# Covering the SipL SPOCS strand face with a nanobody

## The face being covered

The binder covers a face of the target built mostly from neighbouring β-strands, with a greasy centre and charged loops at its edges. The target is a SipL SPOCS domain-containing protein from a viral metagenome, and the binder is a nanobody. Every structure and every binding outcome below was computed; no laboratory affinity measurement supports any of them.

Target: MNKTRKDKKDDLPVIYEPYMKSVLTTKVLLSITEVGKNIKQNLEKVIVSKTEDRCIVEGYIKPESVNILTYSAGKVHNGHIEFHITYECMVCHPVDGMLIECYCKTITKAGIHAEVVDKNKNIPIIVFIARDHHINNHMFDKVVDNSKLVVRVIGVRFELYDPNICVIGTLKNIVL

Starting binder: EVQLVESGGGLVQAGGSLRLSCVASGIKFSRYALAWYRQPPGNERDWVATIAYDFTRFADSVKGRFTVSRDNAKNTLYLQMNSLEPEDTATYYCWDELKKIWGQGTLVTVSS

Here is the predicted structure of the unmutated complex.
């Protein structure tokens, strides 16, 4: 009986929906004309416009996931009113070592560009898999357009308002 | 309306340096899949360099001599070419790999 023991990290589940519920705070300014019977809706529209389908400091914010929990009494500022808001949302922030499922979109001389696609067809993560990290890797050479891949994260990059998180990863499997 | 315009090409002696620029207008560059290609006279376009966000990769023929970078505020992609050789003579193109947009090209001629 000869079993190869796997590293504990290799047993981690593949992440298909890389979101975590988060509670965040922000400041919102409304003009006096926006303060009225629909104040919560107006506050939510401002937060959505600054957060959903893009990166904030915390990570990528899933579209249609922002929900205000509480908001402060307003503070007057020269024709504007400042509110302090506590809201919840779904945040994508992959970390090194994570296993993610993605789809090959472009194969180039530099490597493979792939996308993580959530259940709502949003693309929170784009993936780059470098060719020169996969020397003598026959599996890498078998990847074709639209191949479903499992990738281990080795680097994460994004900036405020980026449309996606950028991941550098290593190819671990082609899913059949 | 999307345009990529390369500039900085010209005639240079072997061992010299040039810096190429590619400016995008009417659209922002992808932040993670920009490349330089070159087409030597009478040949097909060959890959030169790629920048994926802050990760760079180079063709073996230019490693150690060329660097690639970008300035997001100016929506500009750069290629710094050092220690130029006559074999580097080509029309150089920028490419947004995800948007699949080519530039117009800029000619680099390296004399012996």
């Amino acid at each position: 009986m000869n079993k190869t023991r796997k590293d504990k990290k290799d047993d981690l589940p593949v992440i298909y929906e890389p979101y975590m519920k988060s509670v965040l705070t922000t400041k919102v300014l409304l003009s006096i004309t926006e303060v009225g019977k629909n104040i919560k809706q107006n506050l939510e529209k401002v937060i959505v416009s600054k957060t959903e389908d893009r990166c904030i400091v915390e990570g990528y914010i899933k579209p249609e996931s922002v929900n205000i929990l509480t908001y402060s009494a307003g503070k007057v500022h020269n024709g504007h009113i400042e509110f302090h808001i506590t809201y919840e949302c779904m945040v994508c922030h992959p970390v090194d070592g994570m296993l993610i499922e993605c789809y090959c979109k472009t194969i180039t001389k530099a490597g493979i560009h792939a996308e993580v696609v959530d259940k709502n067809k949003n693309i929170p993560i784009i993936v780059f898999i470098a060719r020169d990290h996969h020397i003598n890797n026959h599996m890498f050479d078998k990847v074709v357009d639209n191949s479903k891949l499992v990738v281990r994260v080795i680097g994460v990059r994004f900036e405020l308002y980026d449309p996606n998180i950028c991941v550098i990863g290593t190819l671990k499997n082609i899913v059949l | 309306e999307v345009q990529l315009v390369e500039s900085g090409g010209g005639l240079v002696q072997a061992g010299g340096s040039l810096r190429l620029s590619c400016v995008a207008s009417g659209i922002k560059f992808s932040r993670y899949a920009l490349a330089w290609y070159r087409q030597p006279p009478g040949n097909e376009r060959d890959w030169v360099a790629t920048i994926a966000y802050d990760f760079t990769r180079f063709a073996d023929s230019v490693k150690g001599r060329f660097t690639v970078s970008r300035d997001n505020a100016k929506n500009t992609l750069y290629l710094q070419m050092n220690s130029l050789e006559p074999e580097d003579t080509a029309t150089y193109y920028c490419w947004d790999e995800l948007k699949k947009i080519w530039g117009q090209g800029t000619l680099v001629t390296v004399s012996s």

Residues are numbered sequentially along each chain, not by an antibody scheme. On the target, Phe128, Cys166 and Ile168 form much of the greasy centre. Arg157 lies beside them, Glu159 and Asp162 make an acidic loop, and Asp132 and His133 mark another edge. In the starting model, binder Arg31 in CDR1 paired with Glu159 and Asp162, while CDR2 supplied most of the remaining contacts. "The template" means the best design so far, replaced only when a variant was predicted to bind better.

## CDR2 across the central strands

The binder was altered by Tyr53→Asp, and its predicted grip on the target was thereby greatly loosened. In the template, this CDR2 tyrosine packed against target Arg157, Phe158, Glu159 and Cys166 and hydrogen-bonded at Glu159 and Asp162. The variant's modelled placement was unreliable, so its new contacts cannot be read. An acid facing two target acids was probably unfavourable. The template stayed.

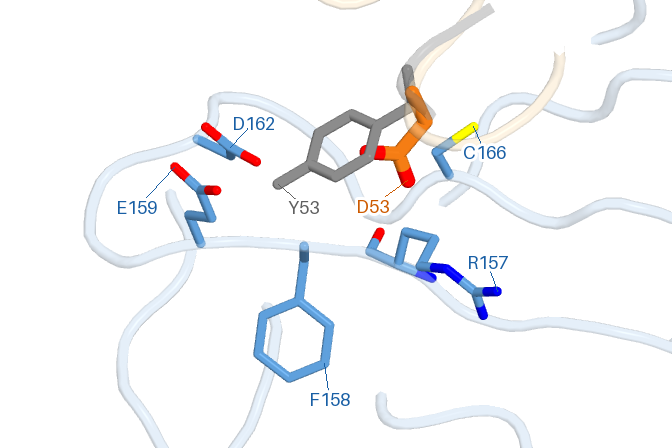
Binder Tyr53→Asp, with the old side chain gray, the new one orange and target Arg157, Phe158, Glu159, Asp162 and Cys166 blue; the variant is laid onto the earlier pose. In every panel, a dashed line is a polar contact in that particular model; the discussion ignores those that don't recur across predictions.

Quick pass on Ala52→Gly/Arg57→Glu/Leu98→Gly: predicted to hurt binding badly. Ala52 had touched target Phe128, Arg57 had formed a salt bridge with Asp132, and Leu98 in CDR3 had packed on His113. Glu57 would put like charges together at Asp132, a plausible cost. With three substitutions and no dependable pose, the blame cannot be divided. The template was kept.

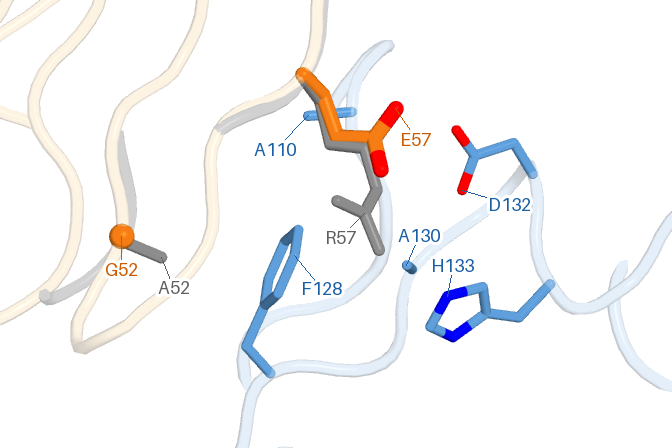
Binder Arg57→Glu and Ala52→Gly laid onto the earlier pose, with target Ala110, Phe128, Ala130, Asp132 and His133.

Where Phe55→Leu was made, the binder's predicted affinity slipped a long way. Phe55, in CDR2, had packed on target Arg157 and Ile168. Leucine is also greasy but lacks the flat aromatic ring, which may be what this spot lost. The variant had no trustworthy pose to confirm that, and the template was unchanged.

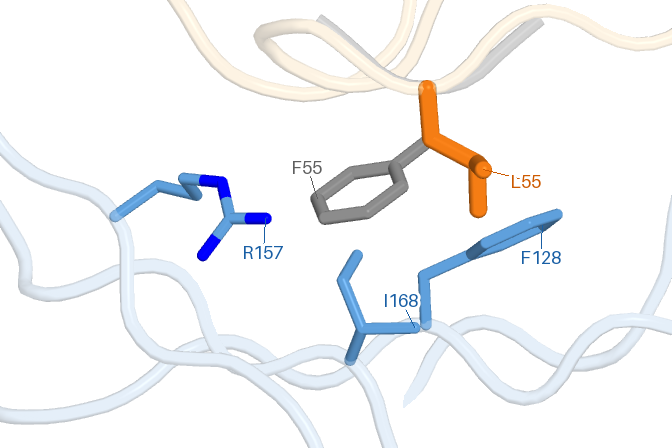
Binder Phe55→Leu, with target Phe128, Arg157 and Ile168.

## The CDR1 tip and the far side of CDR2

The Arg31→Asn/Arg57→Tyr change was predicted to help binding, and this variant became the template. Asn31 gave up the salt bridges to target Glu159 and Asp162 but hydrogen-bonded to Asp162. Tyr57 lost the salt bridge to Asp132, yet packed on Phe128, Ala130, Asp132 and His133. An aromatic ring may suit that mixed surface better than arginine. The pose also shifted, bringing new salt bridges from binder Lys28 and Asp46, so neither substitution can claim the gain.

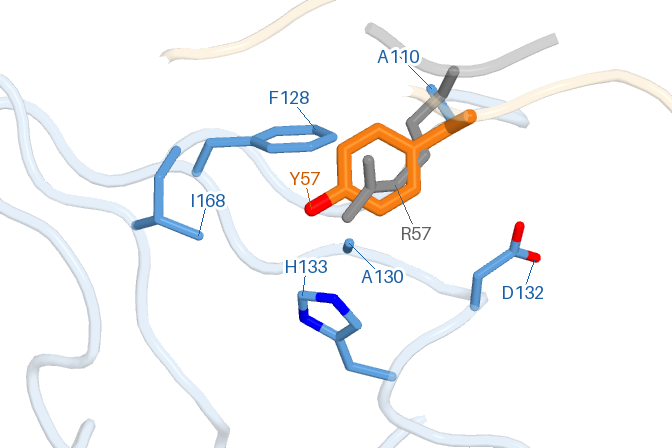
Binder Arg57→Tyr, with target Ala110, Phe128, Ala130, Asp132, His133 and Ile168.

The binder was next altered by Asn31→Asp/Tyr32→Ile/Tyr57→Phe. Its predicted grip was thereby loosened severely. In the template, Tyr32 of CDR1 packed across target His113, Ile126, Val127, Phe128 and Cys166, and hydrogen-bonded to His113 and to the backbone of Val127. Isoleucine's side chain cannot form those hydrogen bonds, a likely part of the loss. No reliable pose emerged to separate the three effects, and the template remained.

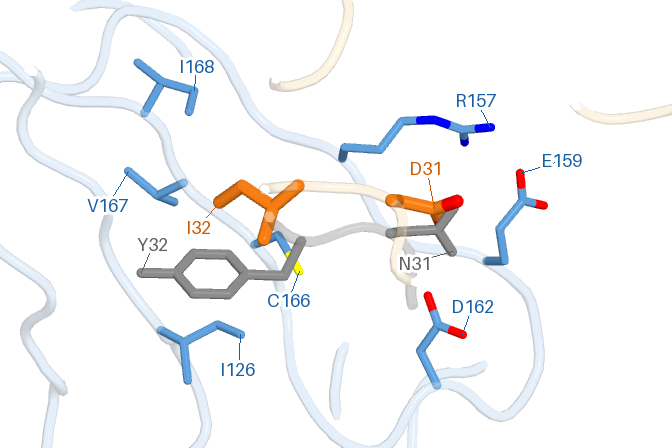
Binder Tyr32→Ile and Asn31→Asp, with target Ile126, Arg157, Glu159, Asp162, Cys166, Val167 and Ile168.

Quick pass on Asn31→Lys/Phe55→Trp/Glu97→His: predicted to help binding, and carried forward as the new template. Lys31 formed salt bridges with target Glu159 and Asp162. Trp55 packed on Gly155, Val156, Arg157 and Ile168, while His97 in CDR3 touched Thr106 as well as His113. Lysine's positive charge plausibly suits the acidic loop, but the three contributions were not isolated.

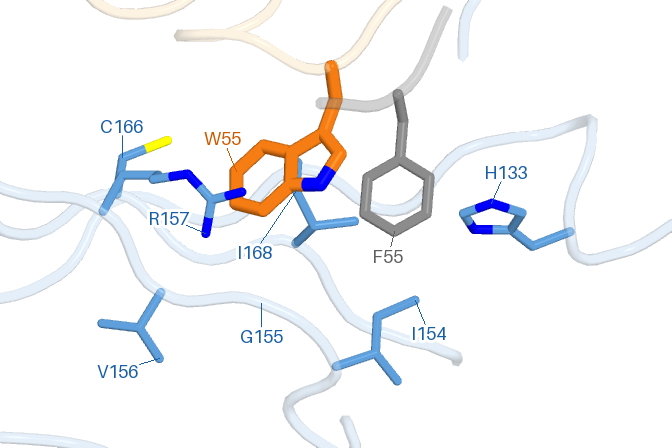
Binder Phe55→Trp, with target His133, Ile154, Gly155, Val156, Arg157, Cys166 and Ile168.

## CDR2 over Phe128 and Ile168

Where Ala52→Val was made, the binder's predicted affinity climbed, and the variant became the template. Ala52 had made only slight contact with target Phe128 and Ile168; Val52 packed against both. Since this substitution was made alone, the predicted gain belongs to it. The larger greasy side chain probably fills space that alanine left open.

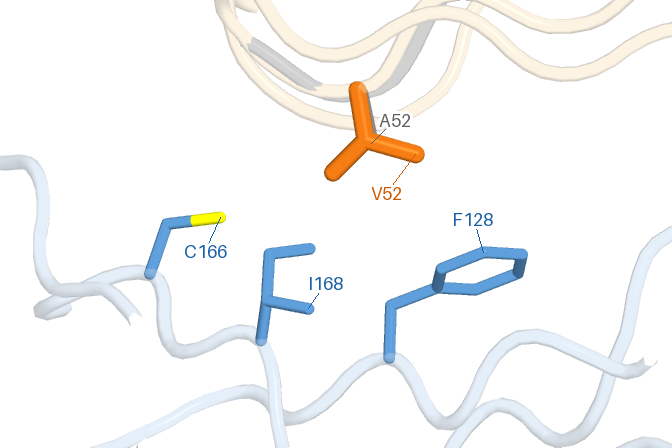
Binder Ala52→Val, with target Phe128, Cys166 and Ile168.

The Tyr32→His/Trp55→Tyr/Tyr57→Phe change was predicted to hurt binding badly, leaving the template in place. His32 lost the hydrogen bonds to target His113 and Val127 and kept only marginal contact around Pro163, Asn164 and Cys166. Tyr55 still packed on Arg157 and Ile168 and gained a hydrogen bond to Arg157, while Phe57 kept its predecessor's packing. The contacts therefore point towards position 32, probably through the lost hydrogen bonds, but do not prove it.

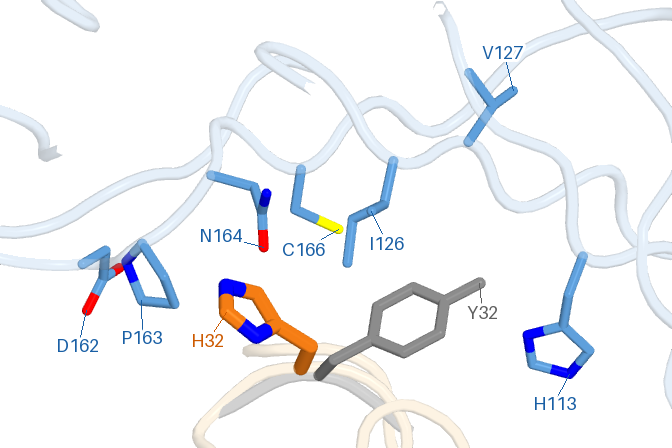
Binder Tyr32→His, with target His113, Ile126, Val127, Asp162, Pro163, Asn164 and Cys166.

The binder was altered by Lys31→Gly/Asp54→Gly/Phe58→Pro, and its predicted grip was thereby loosened. Lys31 had paired with target Glu159 and Asp162, and Asp54 with Arg157; neither glycine held a lasting contact. Position 58, at the end of CDR2, brushed Asp132 both before and after. Losing charged partners is a reasonable explanation, though the substitutions came together. The template stood.

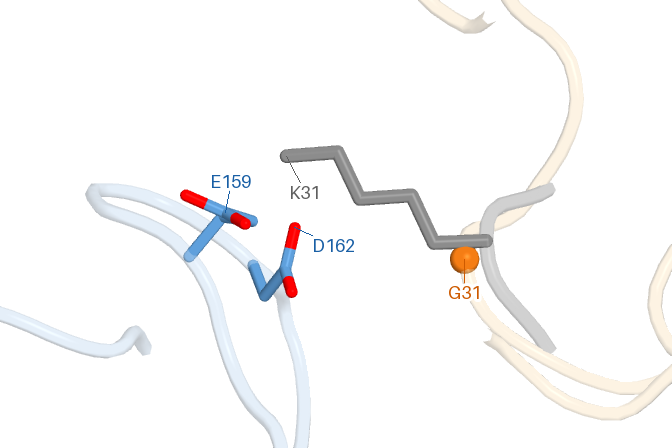
Binder Lys31→Gly, with target Glu159 and Asp162.

## The strand from Gly155 to Arg157

Quick pass on Ala33→Arg/Tyr53→Met: predicted to hurt binding badly, so the template was retained. CDR1 Ala33 had little contact with the target, whereas Arg33 pressed on Phe128. Met53 gained greasy contacts, including Val167 and Ile168, but lost the hydrogen bond to Glu159. Elsewhere, Lys31 lost its bridge to Asp162 and Trp55 its packing on Val156 and Arg157. The much bulkier Arg33 may have disturbed its neighbours, but the pair was not separated.

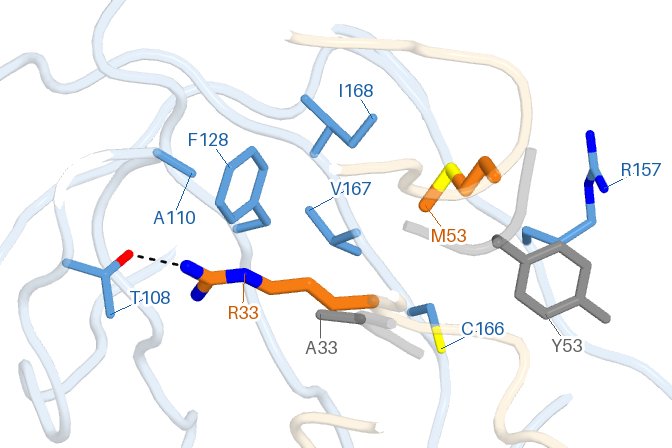
Binder Tyr53→Met and Ala33→Arg, with target Thr108, Ala110, Phe128, Arg157, Cys166, Val167 and Ile168.

Where Val52→Phe/Tyr57→Thr was made, the binder's predicted affinity slipped, and the template did not change. Phe52 reached target Ile126, Phe128, Cys166 and Val167 but lost Ile168. Thr57 packed on Ala110 and Phe128 and hydrogen-bonded to Asp132. Meanwhile, Tyr32 lost its hydrogen bond to the Val127 backbone and its packing on Phe128. Phenylalanine's extra bulk at 52 may have crowded it; the combination leaves this uncertain.

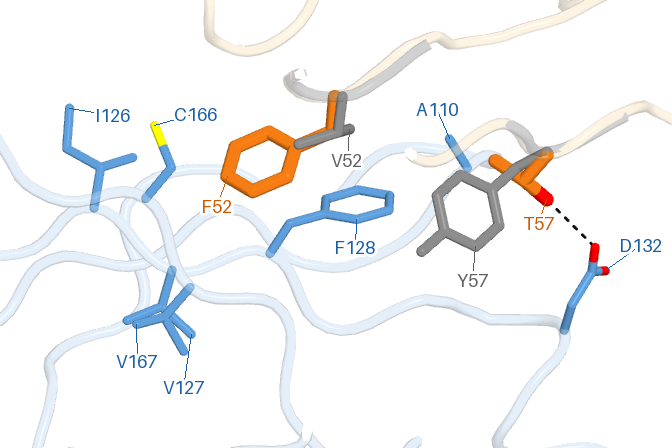
Binder Val52→Phe and Tyr57→Thr, with target Ala110, Ile126, Val127, Phe128, Asp132, Cys166 and Val167.

The Tyr53→Phe/Asp54→Lys change was predicted to hurt binding badly; the template held. Phe53 lost contact with target Phe158 and Glu159, including the hydrogen bond to Glu159. Lys54 kept no settled contact, whereas Asp54 had bridged Arg157. Two positive charges would be expected to repel here, but the separate costs remain unknown.

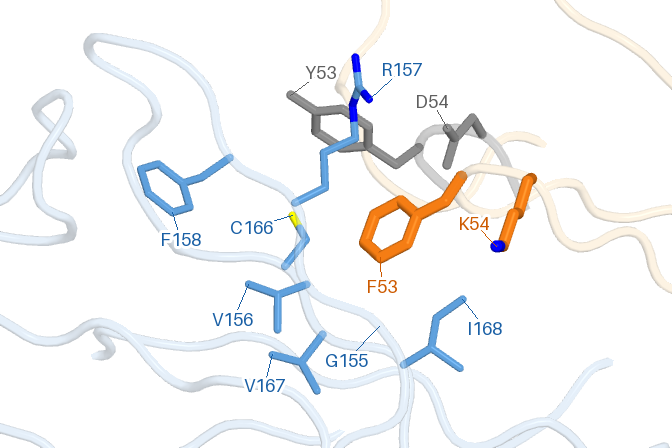
Binder Tyr53→Phe and Asp54→Lys, with target Gly155, Val156, Arg157, Phe158, Cys166, Val167 and Ile168.

## Around Asp132, His113 and Thr106

The binder was altered by Phe58→Trp. Its predicted grip on the target was thereby kept about as it was, and the template was not replaced. Both aromatic side chains only grazed target Asp132, which probably explains the small effect. The modelled salt bridge from framework Lys63 to Asp132 disappeared without a clear predicted penalty.

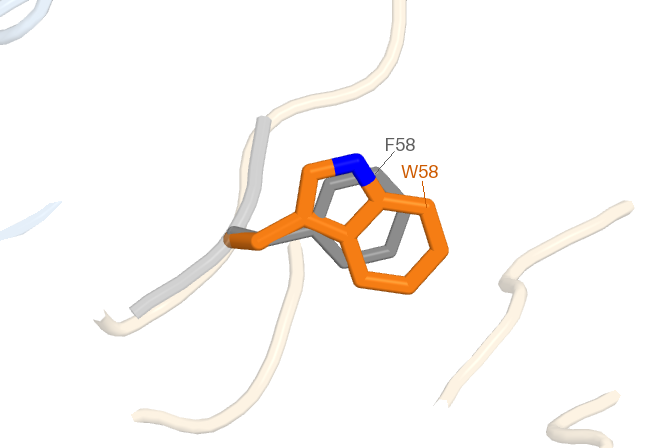
Binder Phe58→Trp, with no target residue close enough to be drawn.

Quick pass on Tyr32→Trp/Trp55→Val: predicted to hurt binding, with the template left standing. Trp32 kept the hydrogen bond to target His113 and much of the packing but lost the bond to the Val127 backbone. Val55 retained only a slight touch on Arg157, where Trp55 had also covered Gly155, Val156 and Ile168. Valine's smaller surface is a likely contributor, though not an isolated cause.

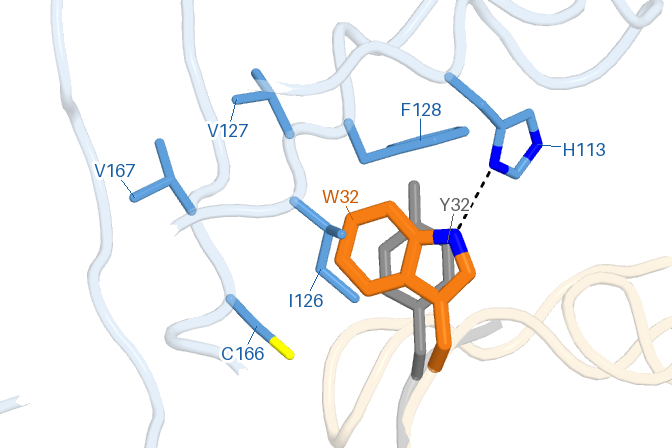
Binder Tyr32→Trp, with target His113, Ile126, Val127, Phe128, Cys166 and Val167.

Where Lys100→Tyr was made, the binder's predicted affinity was essentially preserved, and the template stayed. Lys100, in CDR3, had only skimmed target Thr106, and Tyr100 made no steady contact. There was probably little interaction here to lose.

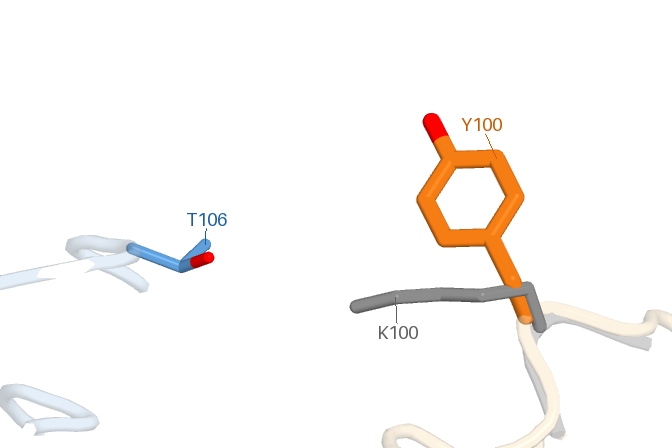
Binder Lys100→Tyr, with target Thr106.

## CDR2 and CDR1 beside the acidic loop

The Asp54→Leu/Tyr57→Gly change was predicted to hurt binding, and the template was kept. Leu54 could not replace the salt bridge to target Arg157, and Gly57 lost the packing on Phe128 and Ala130. The pose shifted, with Trp55 moving onto those two residues and Tyr53 losing Phe158 and Glu159. Loss of charge at 54 is one plausible factor among several.

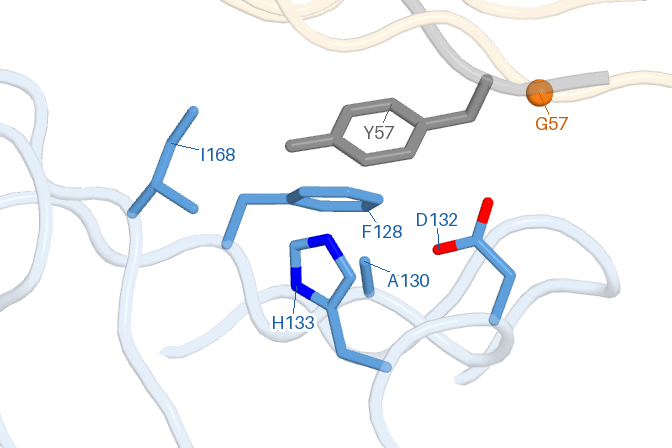
Binder Tyr57→Gly, with target Phe128, Ala130, Asp132, His133 and Ile168.

The binder was altered by Tyr53→Lys, and its predicted grip was thereby left nearly unchanged; the template stayed. Lys53 lost contact with target Phe158 and Glu159 but still packed on Arg157 and Cys166 and formed a salt bridge with Asp162. That attraction may offset the lost tyrosine contacts.

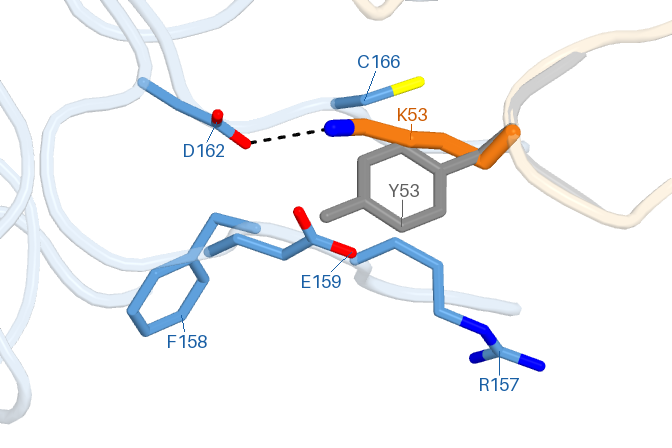
Binder Tyr53→Lys, with target Arg157, Phe158, Glu159, Asp162 and Cys166.

Quick pass on Tyr32→Arg/Tyr53→Phe: predicted to hurt binding badly, leaving the template as it was. Arg32 held no stable contact with the target, giving up all that Tyr32 had made. Phe53 kept the packing on Arg157, Phe158, Glu159 and Cys166 but not the hydrogen bond to Glu159. The larger visible loss was at 32, probably because arginine suits its greasy surroundings poorly, but the pair was not split.

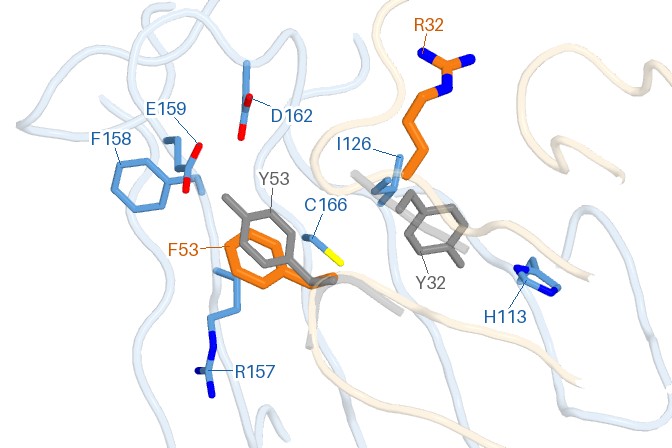
Binder Tyr53→Phe and Tyr32→Arg, with target His113, Ile126, Arg157, Phe158, Glu159, Asp162 and Cys166.

## What this target wants from a binder

The best design overall was the template set by Ala52→Val, which also carries Lys31, Trp55, Tyr57 and His97. It was predicted to bind far better than the starting nanobody.

Final design: EVQLVESGGGLVQAGGSLRLSCVASGIKFSKYALAWYRQPPGNERDWVATIVYDWTYFADSVKGRFTVSRDNAKNTLYLQMNSLEPEDTATYYCWDHLKKIWGQGTLVTVSS

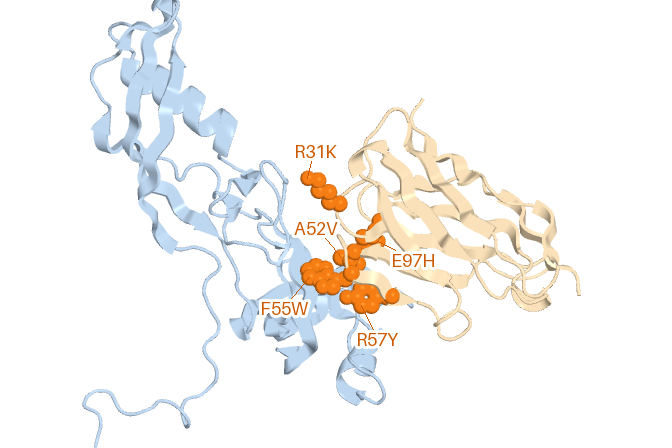
The whole final complex, with the target pale blue, the binder pale orange and side chains that differ from the start shown as orange spheres.

The predictions favor a broad aromatic side chain at 55, over Arg157 and Ile168: leucine alone was costly, and valine appeared in a weaker pair. At 52, they favor a mid-sized greasy residue. Valine improved on alanine by itself, while glycine and phenylalanine appeared only in weaker combinations.

Tyr32 looks worth keeping for its packing and paired hydrogen bonds, though every replacement there came with other substitutions. Asp54 is similarly supported as a partner for Arg157; glycine, lysine and leucine all lost that contact, always in company. At 31, lysine suits the acidic loop, but asparagine also featured in an improved design, so a positive charge is helpful rather than proven essential. At 53, tyrosine and lysine were predicted to be nearly equivalent, while aspartate is best avoided. Tyr57 is a reasonable choice over Phe128 and Ala130, with its own contribution unresolved.

Positions 58 and 100 tolerated the lone aromatic substitutions tried, so they offer room for change but little evidence of added grip.